# Substitutions in a minibinder directed at a MarR family transcription regulator

Target, a MarR family transcription regulator: MSEQESYYKKKQDPSLKLFVVLTKAQRSVADLVRDDIQRYGLNPTEFGVLELLYHEGEQPLQKIGEKILLASGSITYVVDKLEKKEYLERIPCPNDRRITFASITEKGREFLNDIFPDHWKQIERITGGLTDEEKVQAIELLKKLGKNTEGNQD

Starting binder, a helical miniprotein of 94 residues: SRQERRRELLERADELAEEGDAEGFIEVLEELYELDPGGITEDEARRLFRQAKEISRKGGSEEQRDKMMDLILDYVGRVEILEQIAERMYERLQ

Predicted complex (target, then binder):
């Protein structure tokens, strides 16, 4: 039996199938979540910036760009769009004119307050192929899998 | 193959940025998104944003500049950003 034939017999090993299923499931779920966000009138990056400010509070544009992995000019464009929608505002730093903070507005907070329950319900639907008990089991199995690869998981 | 076409499109984007060709760049971005939505790396995203700004500096309409930027944002708005959003939402429910 050749090494290639032995390798093909190992293809029935659940390890490769697990990898394939995990990858496909993640992509399918992520695509549906992105579609839901876009229905609210924002692309995921705009939503991410606004949601970051909602949860973490005002912060410098450069820090936002680092967290969302945007180049400095790209963060300016996203902030411009959200400012035009009145969802955030720029606040100059009084002690350093090179630093500009972004802060979510009341209108931005109301927008997110209005859509978070619906977004959460949509995630429930997207993951509804599993029962609540199966979701708990999947979470534990996926945490176990991730901990083994990084050595330090939640 | 899909990976070969993706590489060809990224190389074409380099050429179009040097030429300052906004319409061609938009067409490349639209094809990239259809071919592999969200398959872009961080370095590729930074390169595309830099190129869109270079094209905009060389001319073109404000409408073309906005379209290039929006297409790139749609392309990069993917798994990592969705993960960050979900994590923060989950933490707030705790």
């Amino acid at each position: 039996m050749s090494e290639q034939e032995s390798y093909y017999k190992k293809k029935q090993d659940p390890s490769l199938k697990l990898f394939v299923v995990l990858t496909k499931a993640q992509r399918s779920v992520a695509d549906l979540v992105r579609d839901d966000i876009q229905r609210y009138g924002l692309n995921p990056t705009e939503f991410g910036v606004l949601e970051l400010l909602y949860h973490e509070g005002e912060q410098p544009l450069q820090k936002i760009g680092e967290k969302i992995l945007l180049a400095s000019g790209s963060i300016t464009y996203v902030v411009d769009k959200l400012e035009k929608k009145e969802y955030l505002e720029r606040i100059p730093c009084p002690n350093d004119r090179r630093i500009t903070f972004a802060s979510i507005t009341e209108k931005g907070r109301e927008f997110l307050n209005d859509i978070f329950p619906d977004h959460w319900k949509q995630i429930e639907r997207i993951t509804g192929g599993l029962t609540d008990e199966e979701k708990v089991q999947a979470i534990e199995l996926l945490k176990k899998l991730g901990k083994n690869t990084e050595g330090n998981q939640d | 193959s899909r990976q070969e076409r993706r590489r060809e499109l990224l190389e074409r984007a380099d050429e179009l940025a040097e030429e300052g060709d906004a319409e061609g760049f938009i067409e490349v971005l639209e094809e990239l998104y259809e071919l592999d939505p969200g398959g872009i790396t961080e370095d590729e995203a930074r390169r595309l944003f830099r190129q869109a700004k270079e094209i905009s500096r060389k001319g073109g309409s404000e409408e073309q500049r906005d379209k290039m930027m929006d297409l790139i944002l749609d392309y990069v708005g993917r798994v990592e950003i969705l993960e960050q959003i979900a994590e923060r939402m989950y933490e707030r429910l705790q």

The site was mostly helical, and the binder met it chiefly through its fourth helix. Binder L73, I81, L82, I85 and M89 made nonpolar contacts along a surface that included target V33, P44, T45, F47, I68, Y77 and F116. Binder D70 and R88 formed salt bridges with target K81 and E51, respectively.

All structures and outcomes here came from computational prediction, and none was measured. Each round modified the best design so far, termed the incumbent, and was judged against it.

## Round 1: L82Y and R88H

The L82Y/R88H variant was predicted to lose affinity. Binder L82 had rested against target A30, V33 and R34, while binder R88 had paired with target E51 and lain along L52 and H55. The variant could not be placed reliably, so its contacts were unknown. Tyrosine is bulkier than leucine, and histidine is shorter than arginine and mostly neutral, so either substitution may have been responsible. Neither was kept.

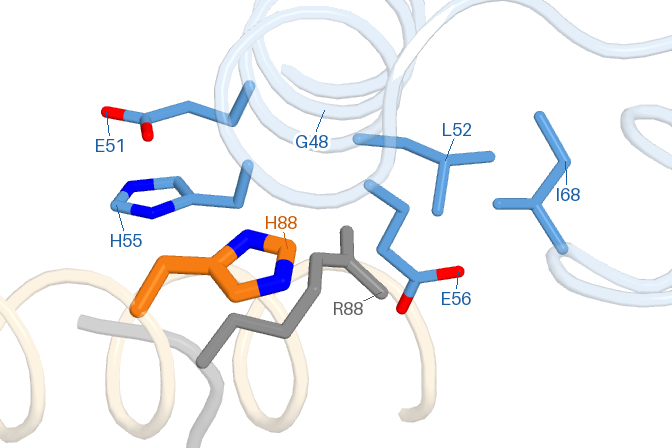
R88H near target E51, L52 and H55, with the old side chain in gray, the new one in orange and target residues in blue. Only one of the repeated predictions is pictured each time, with dashes for its possible hydrogen bonds; a bond that most other predictions lack is treated as absent in the text.

## Round 2: I81M

Relative to the incumbent, I81M left the predicted association essentially unchanged. Methionine preserved the isoleucine's contacts with target P44, T45 and I68 and also reached G48. The backbone of binder L73 gained a hydrogen bond to target T45. The patch appeared to accept either a branched or a flexible nonpolar side chain, and I81 remained.

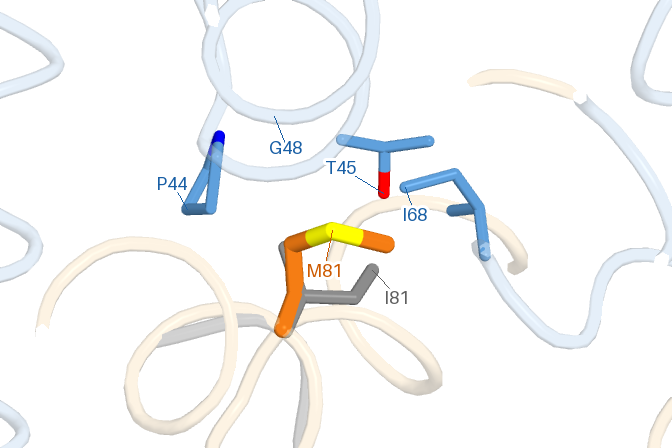
I81M among target P44, T45, G48 and I68.

## Round 3: F49L and L73F

The F49L/L73F variant was computed to perform worse than the incumbent. In the binder's third helix, the smaller leucine at 49 only grazed target S74, which phenylalanine had contacted fully. F73 met the same target residues as L73 had: T45, Y77 and V78. Binder D70 no longer lay against target Y77, although binder D36 gained a salt bridge to target R27. The larger ring at 73 may have crowded the interface, but its effect was not isolated. Both substitutions were dropped.

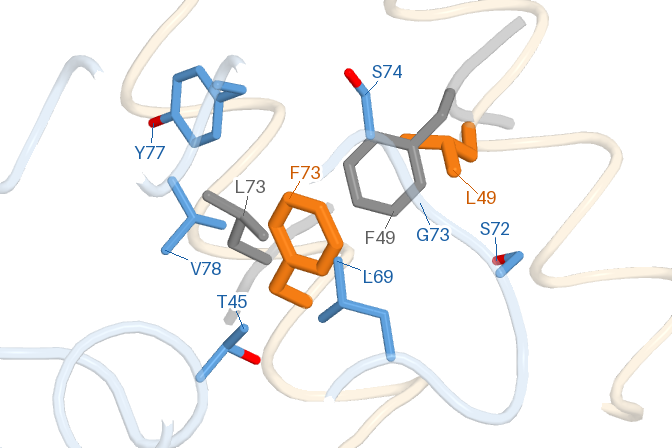
L73F and F49L beside target T45, S74, Y77 and V78.

## Round 4: V76A and R88L

After V76A and R88L, the binder was expected to bind more loosely. Binder V76 had made only marginal contact with target T45, whereas leucine at 88 removed the charge that had paired with target E51. No dependable model of the complex emerged. As in round 1, loss of that salt bridge was a plausible cause, though a second substitution again confounded the result. The starting design remained the incumbent.

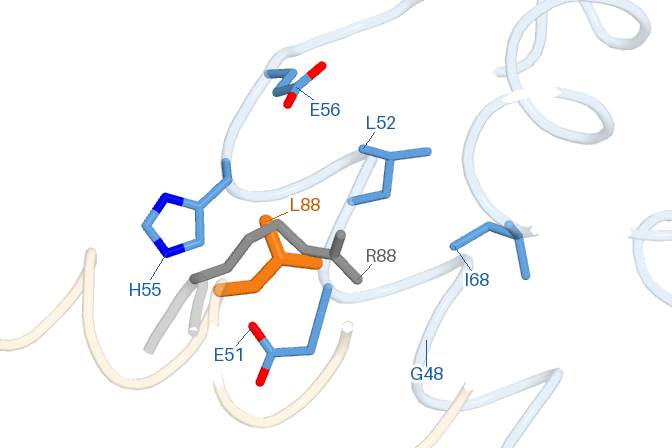
R88L near target E51, L52, H55 and E56.

## Round 5: G38Y and E80F

Together, G38Y and E80F seemed to enhance predicted affinity. Binder G38, in a loop, had made no consistent contact. Tyrosine there lay against target R27, A30 and D31 and hydrogen-bonded to the D31 side chain and the backbones of R27 and D31. Position 80 did not engage the target steadily as either residue.

The backbones of binder L73 and G77 also gained hydrogen bonds to target T45, and binder L82 replaced I81 against target P44. The new loop contact offered the more direct explanation, but an indirect contribution from F80 could not be excluded. Both substitutions entered the incumbent.

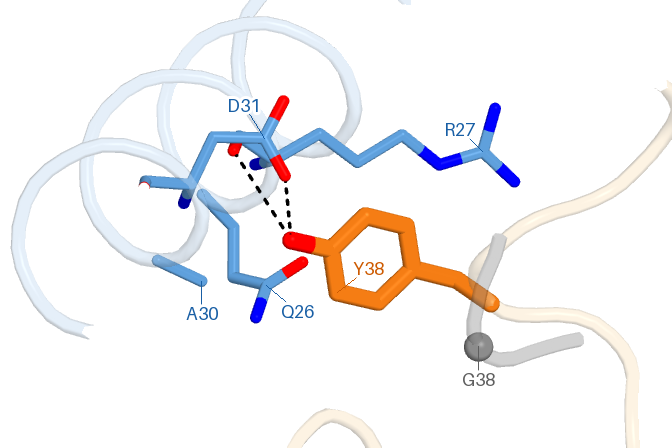
G38Y beside target Q26, R27, A30 and D31, with the old binder superimposed on the new pose.

## Round 6: Y38F

Incorporating Y38F was not predicted to alter affinity appreciably. Phenylalanine stayed against target R27 and A30 but lost the tyrosine's hydrogen bonds and its contact with D31. Binder D36 gained a salt bridge to target R27. The hydroxyl therefore appeared dispensable, or the new ion pair compensated for it. Y38 was retained.

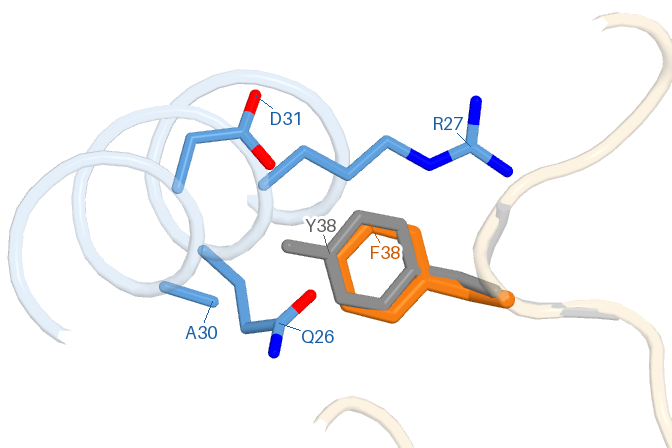
Y38F next to target R27, A30 and D31.

## Round 7: Y38N and M69F

The Y38N/M69F variant roughly kept its predicted affinity. Asparagine exchanged the tyrosine's contacts for a hydrogen bond to target Q26, and F69 lay against target Y77 as methionine had. Elsewhere, binder D74 hydrogen-bonded to target Q38, binder R92 reached target F116, and binder R78 moved away from the like-charged target R34. A ring at 38 was apparently not essential, although these other changes may have masked a cost. The incumbent stood.

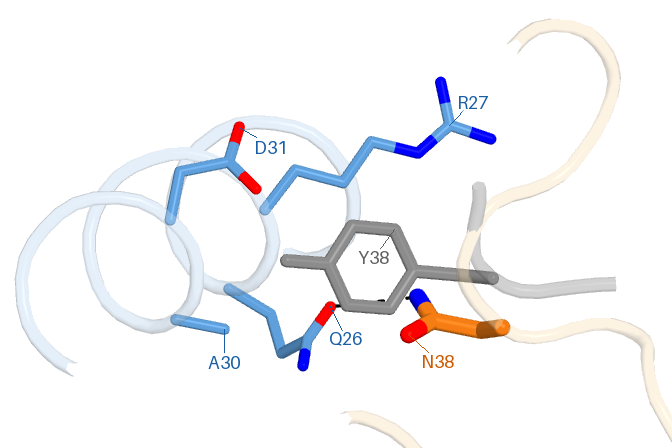
Y38N near target Q26, R27, A30 and D31.

## Round 8: R78K

Relative to the incumbent, R78K strengthened the modelled association. Binder R78 had formed a salt bridge with target D31 while holding its positive charge close to target R34. Lysine kept the bridge and the contact with R34 without that close approach of like charges, which suggested relief of repulsion. Binder L82 gained contact with target V33, while binder Y38 lost its contact with target A30 and its hydrogen bonds to the target backbone. K78 was carried forward.

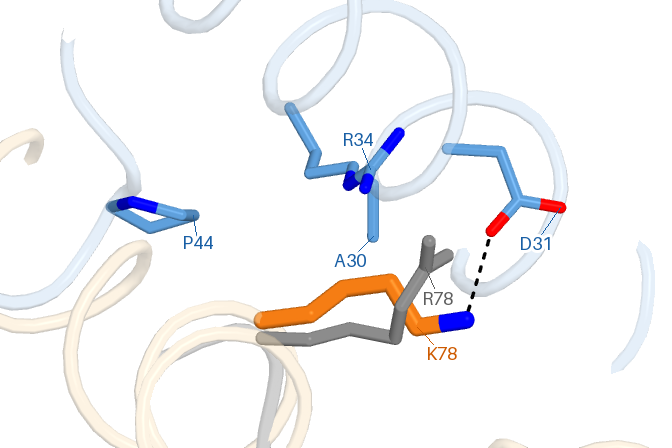
R78K beside target A30, D31, R34 and P44.

## Round 9: Y38H and F49L

The Y38H/F49L variant was predicted to perform better than the incumbent. Like the tyrosine, binder H38 lay against target R27 and hydrogen-bonded to D31, and it also restored a hydrogen bond to the R27 backbone. Binder L49 kept the contact with target S74 but gave up the one F49 had by then made with target L70.

The compact polar ring may have fitted the loop site better, although neither substitution was tested alone. The result also suggested that L49 need not have caused the loss in round 3. Both substitutions were adopted.

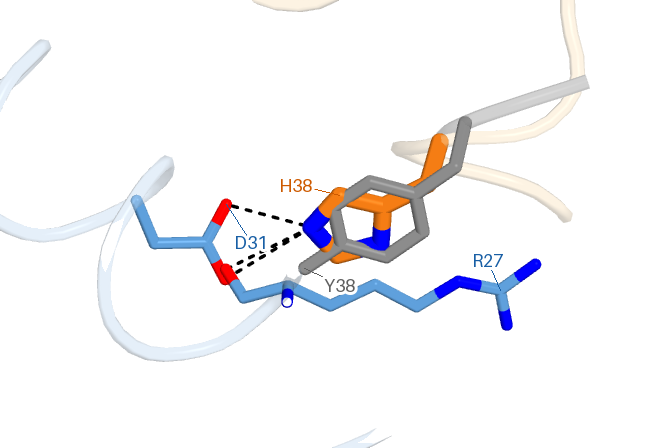
Y38H next to target R27 and D31.

## Round 10: L82R and R92E

After L82R and R92E, the binder was expected to bind far more loosely. Binder L82 had occupied a nonpolar patch formed by target A30, V33 and P44, and binder R92 had lain against target H55. The variant could not be positioned with any certainty. Burying arginine in that patch would probably be costly, and glutamate at 92 might be repelled by the acidic region around target E51 and E56. The two effects could not be separated, and the pair was discarded.

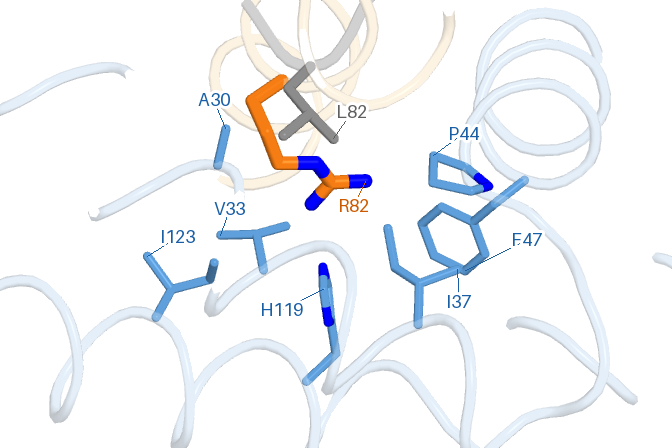
L82R among target A30, V33, I37, P44 and F47.

## Round 11: I85L and R92T

The combination of I85L and R92T seemed to diminish predicted affinity. Leucine met the same target residues as isoleucine had, namely F47, G48 and E51, but the short threonine scarcely reached target H55. Lost reach at 92 was the visible change, though the different branching at 85 may also have mattered. Neither substitution was retained.

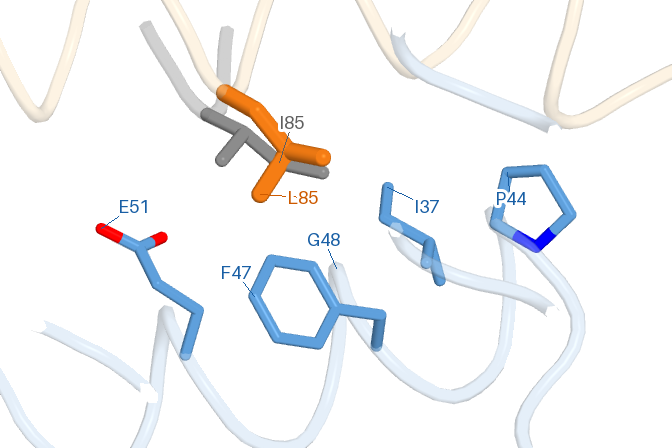
I85L against target F47, G48 and E51.

## Round 12: R46E and M69L

Incorporating R46E and M69L made little difference to computed affinity. Binder R46 had only brushed target L69, and glutamate there had no consistent contact. Leucine at binder position 69 preserved the contact with target Y77. Binder E42 lost contact with target L69, as did binder I85 with target E51, at no evident net cost. Position 46 appeared peripheral, while 69 accepted another nonpolar residue. The incumbent was unchanged.

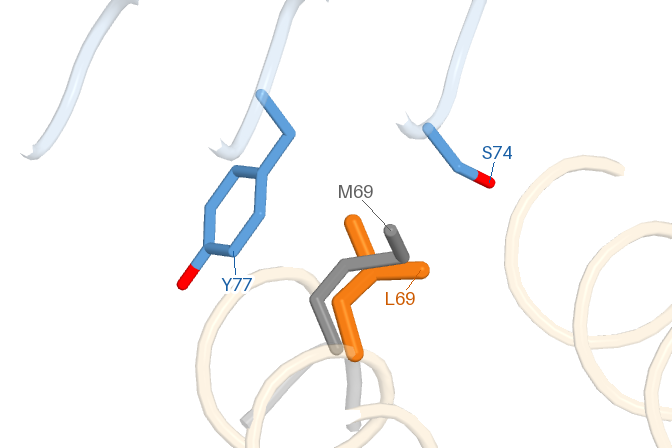
M69L beside target S74 and Y77.

## Round 13: D74E

The D74E variant lost affinity in the prediction. Glutamate preserved the aspartate's salt bridge with target R34 and added contacts with R34 and P44, but binder H38 lost its hydrogen bond to the target R27 backbone. The extra methylene may have disturbed how the binder sat, implying that side-chain length mattered even with charge conserved. D74 was kept.

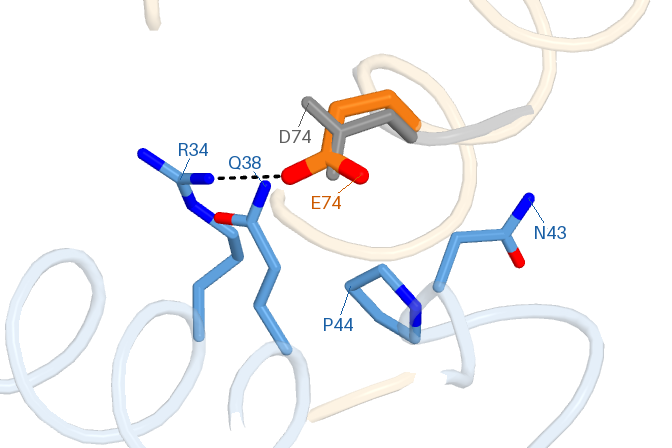
D74E near target R34, Q38, N43 and P44.

## Round 14: L49F and R92H

Relative to the incumbent, L49F and R92H left the modelled association about the same. Binder F49 regained target L70 alongside S74, and binder H92 lay against target H55 as arginine had. Barring offsetting effects, position 49 accepted either nonpolar residue, and 92 did not require arginine. This pointed tentatively to H38 as the source of the gain in round 9. The variant was not adopted.

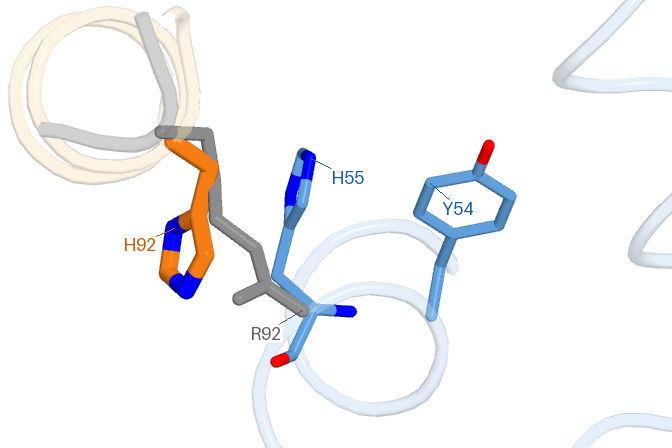
R92H next to target Y54 and H55.

## Round 15: E42I and Q84M

The E42I/Q84M variant was computed to perform far worse than the incumbent. Binder I42 contacted target L69 as glutamate had. Methionine at 84 replaced the glutamine's hydrogen bond to the target K67 backbone with a nonpolar contact to I68. Hydrogen bonds from binder H38 to target R27 and from binder G77 to target T45 also disappeared, and binder E91 came near the like-charged target E56. Q84 may have helped hold the helix in register, but E42I could have shared the responsibility. Both were rejected.

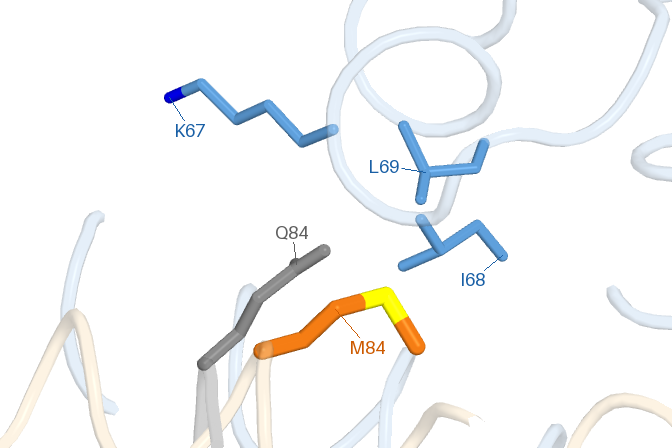
Q84M beside target K67, I68 and L69.

## Round 16: M69K

After M69K, the binder was predicted to bind much more loosely. Lysine still lay against target Y77 and added a hydrogen bond to the target G73 backbone, but the binder shifted on the target. Binder D14 came against target A71 and G73, while binder H38 lost its interactions with target R27 and D31. Since phenylalanine and leucine had been tolerated at 69, the charge and its new polar contact probably favored a poorer arrangement. M69 remained.

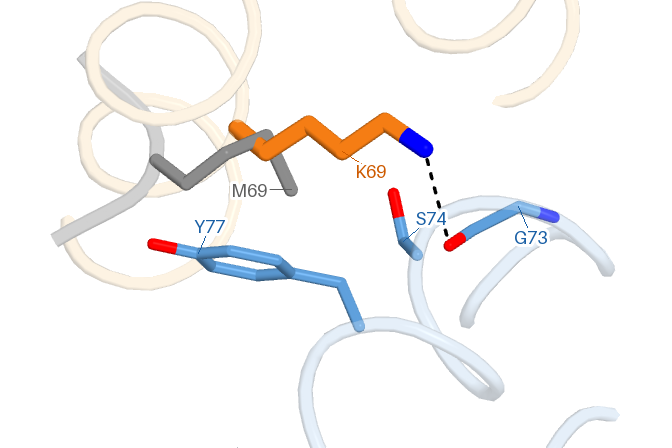
M69K near target G73, S74 and Y77.

## Round 17: D74Q

D74Q seemed to diminish predicted affinity sharply. Neutral glutamine could not reproduce the salt bridge between binder D74 and target R34, and no reliable placement of the binder was obtained. Taken with D74E, this suggested that the position needed both a negative charge and a short side chain. The substitution was discarded.

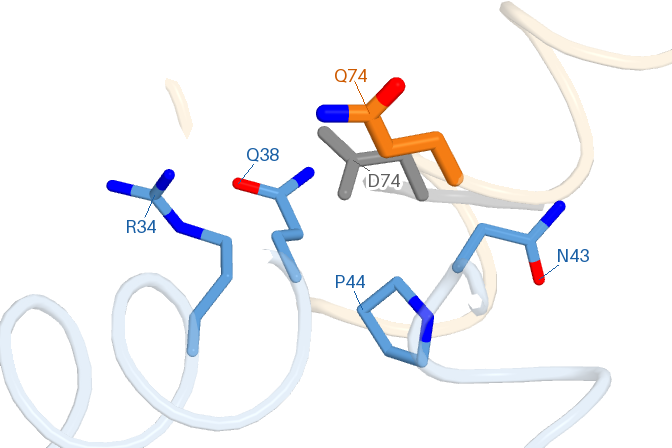
D74Q near target R34, Q38, N43 and P44.

## Final design

The best design came from round 9 and differed from the start by G38H, F49L, R78K and E80F. Its interface was modelled with confidence, and it was predicted to bind far better than the starting binder.

Final binder: SRQERRRELLERADELAEEGDAEGFIEVLEELYELDPHGITEDEARRLLRQAKEISRKGGSEEQRDKMMDLILDYVGKVFILEQIAERMYERLQ

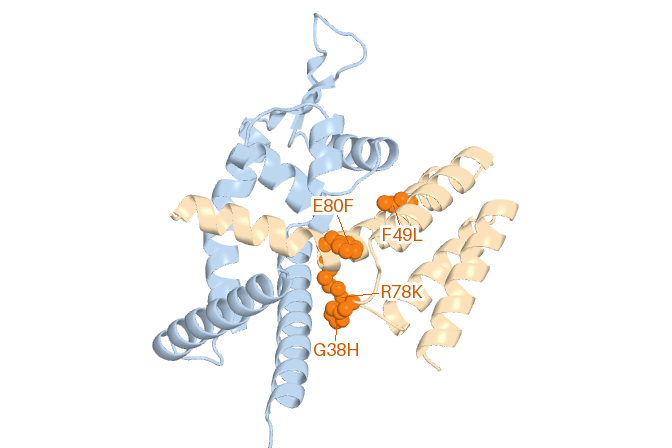
The whole final complex, with the target in pale blue, the binder in pale orange and side chains that differ from the start as orange spheres.

## What the predictions favor at this site

The predictions favored a binder helix with a nonpolar face, carried by L73, I81, L82, I85 and M89 and running from target Y77 past T45 and F47 to F116 and W120. Methionine was tolerated at binder position 81. Position 69, against target Y77, accepted methionine, leucine or phenylalanine, but not lysine. Larger or charged residues at 73 or 82 appeared only in poorer designs, though always with a second substitution.

The clearest polar preferences lay around target D31 and R34. Binder position 74 favored aspartate over both glutamate and glutamine, and 78 favored lysine, which paired with target D31 without bringing its charge close to R34. A loop side chain at binder position 38 that reached target R27 and D31 accompanied predicted gains, with histidine in the best design.

Paired substitutions gave weaker support for keeping binder R88 opposite target E51, binder Q84 at the target K67 backbone, and arginine or histidine at binder position 92 against target H55. Binder positions 46 and 49 appeared permissive, and the contribution of F80 was unresolved. The changes to avoid were those that put charge on the nonpolar face, removed a salt bridge to target R34 or E51, or added a local contact at the expense of the binder's overall placement.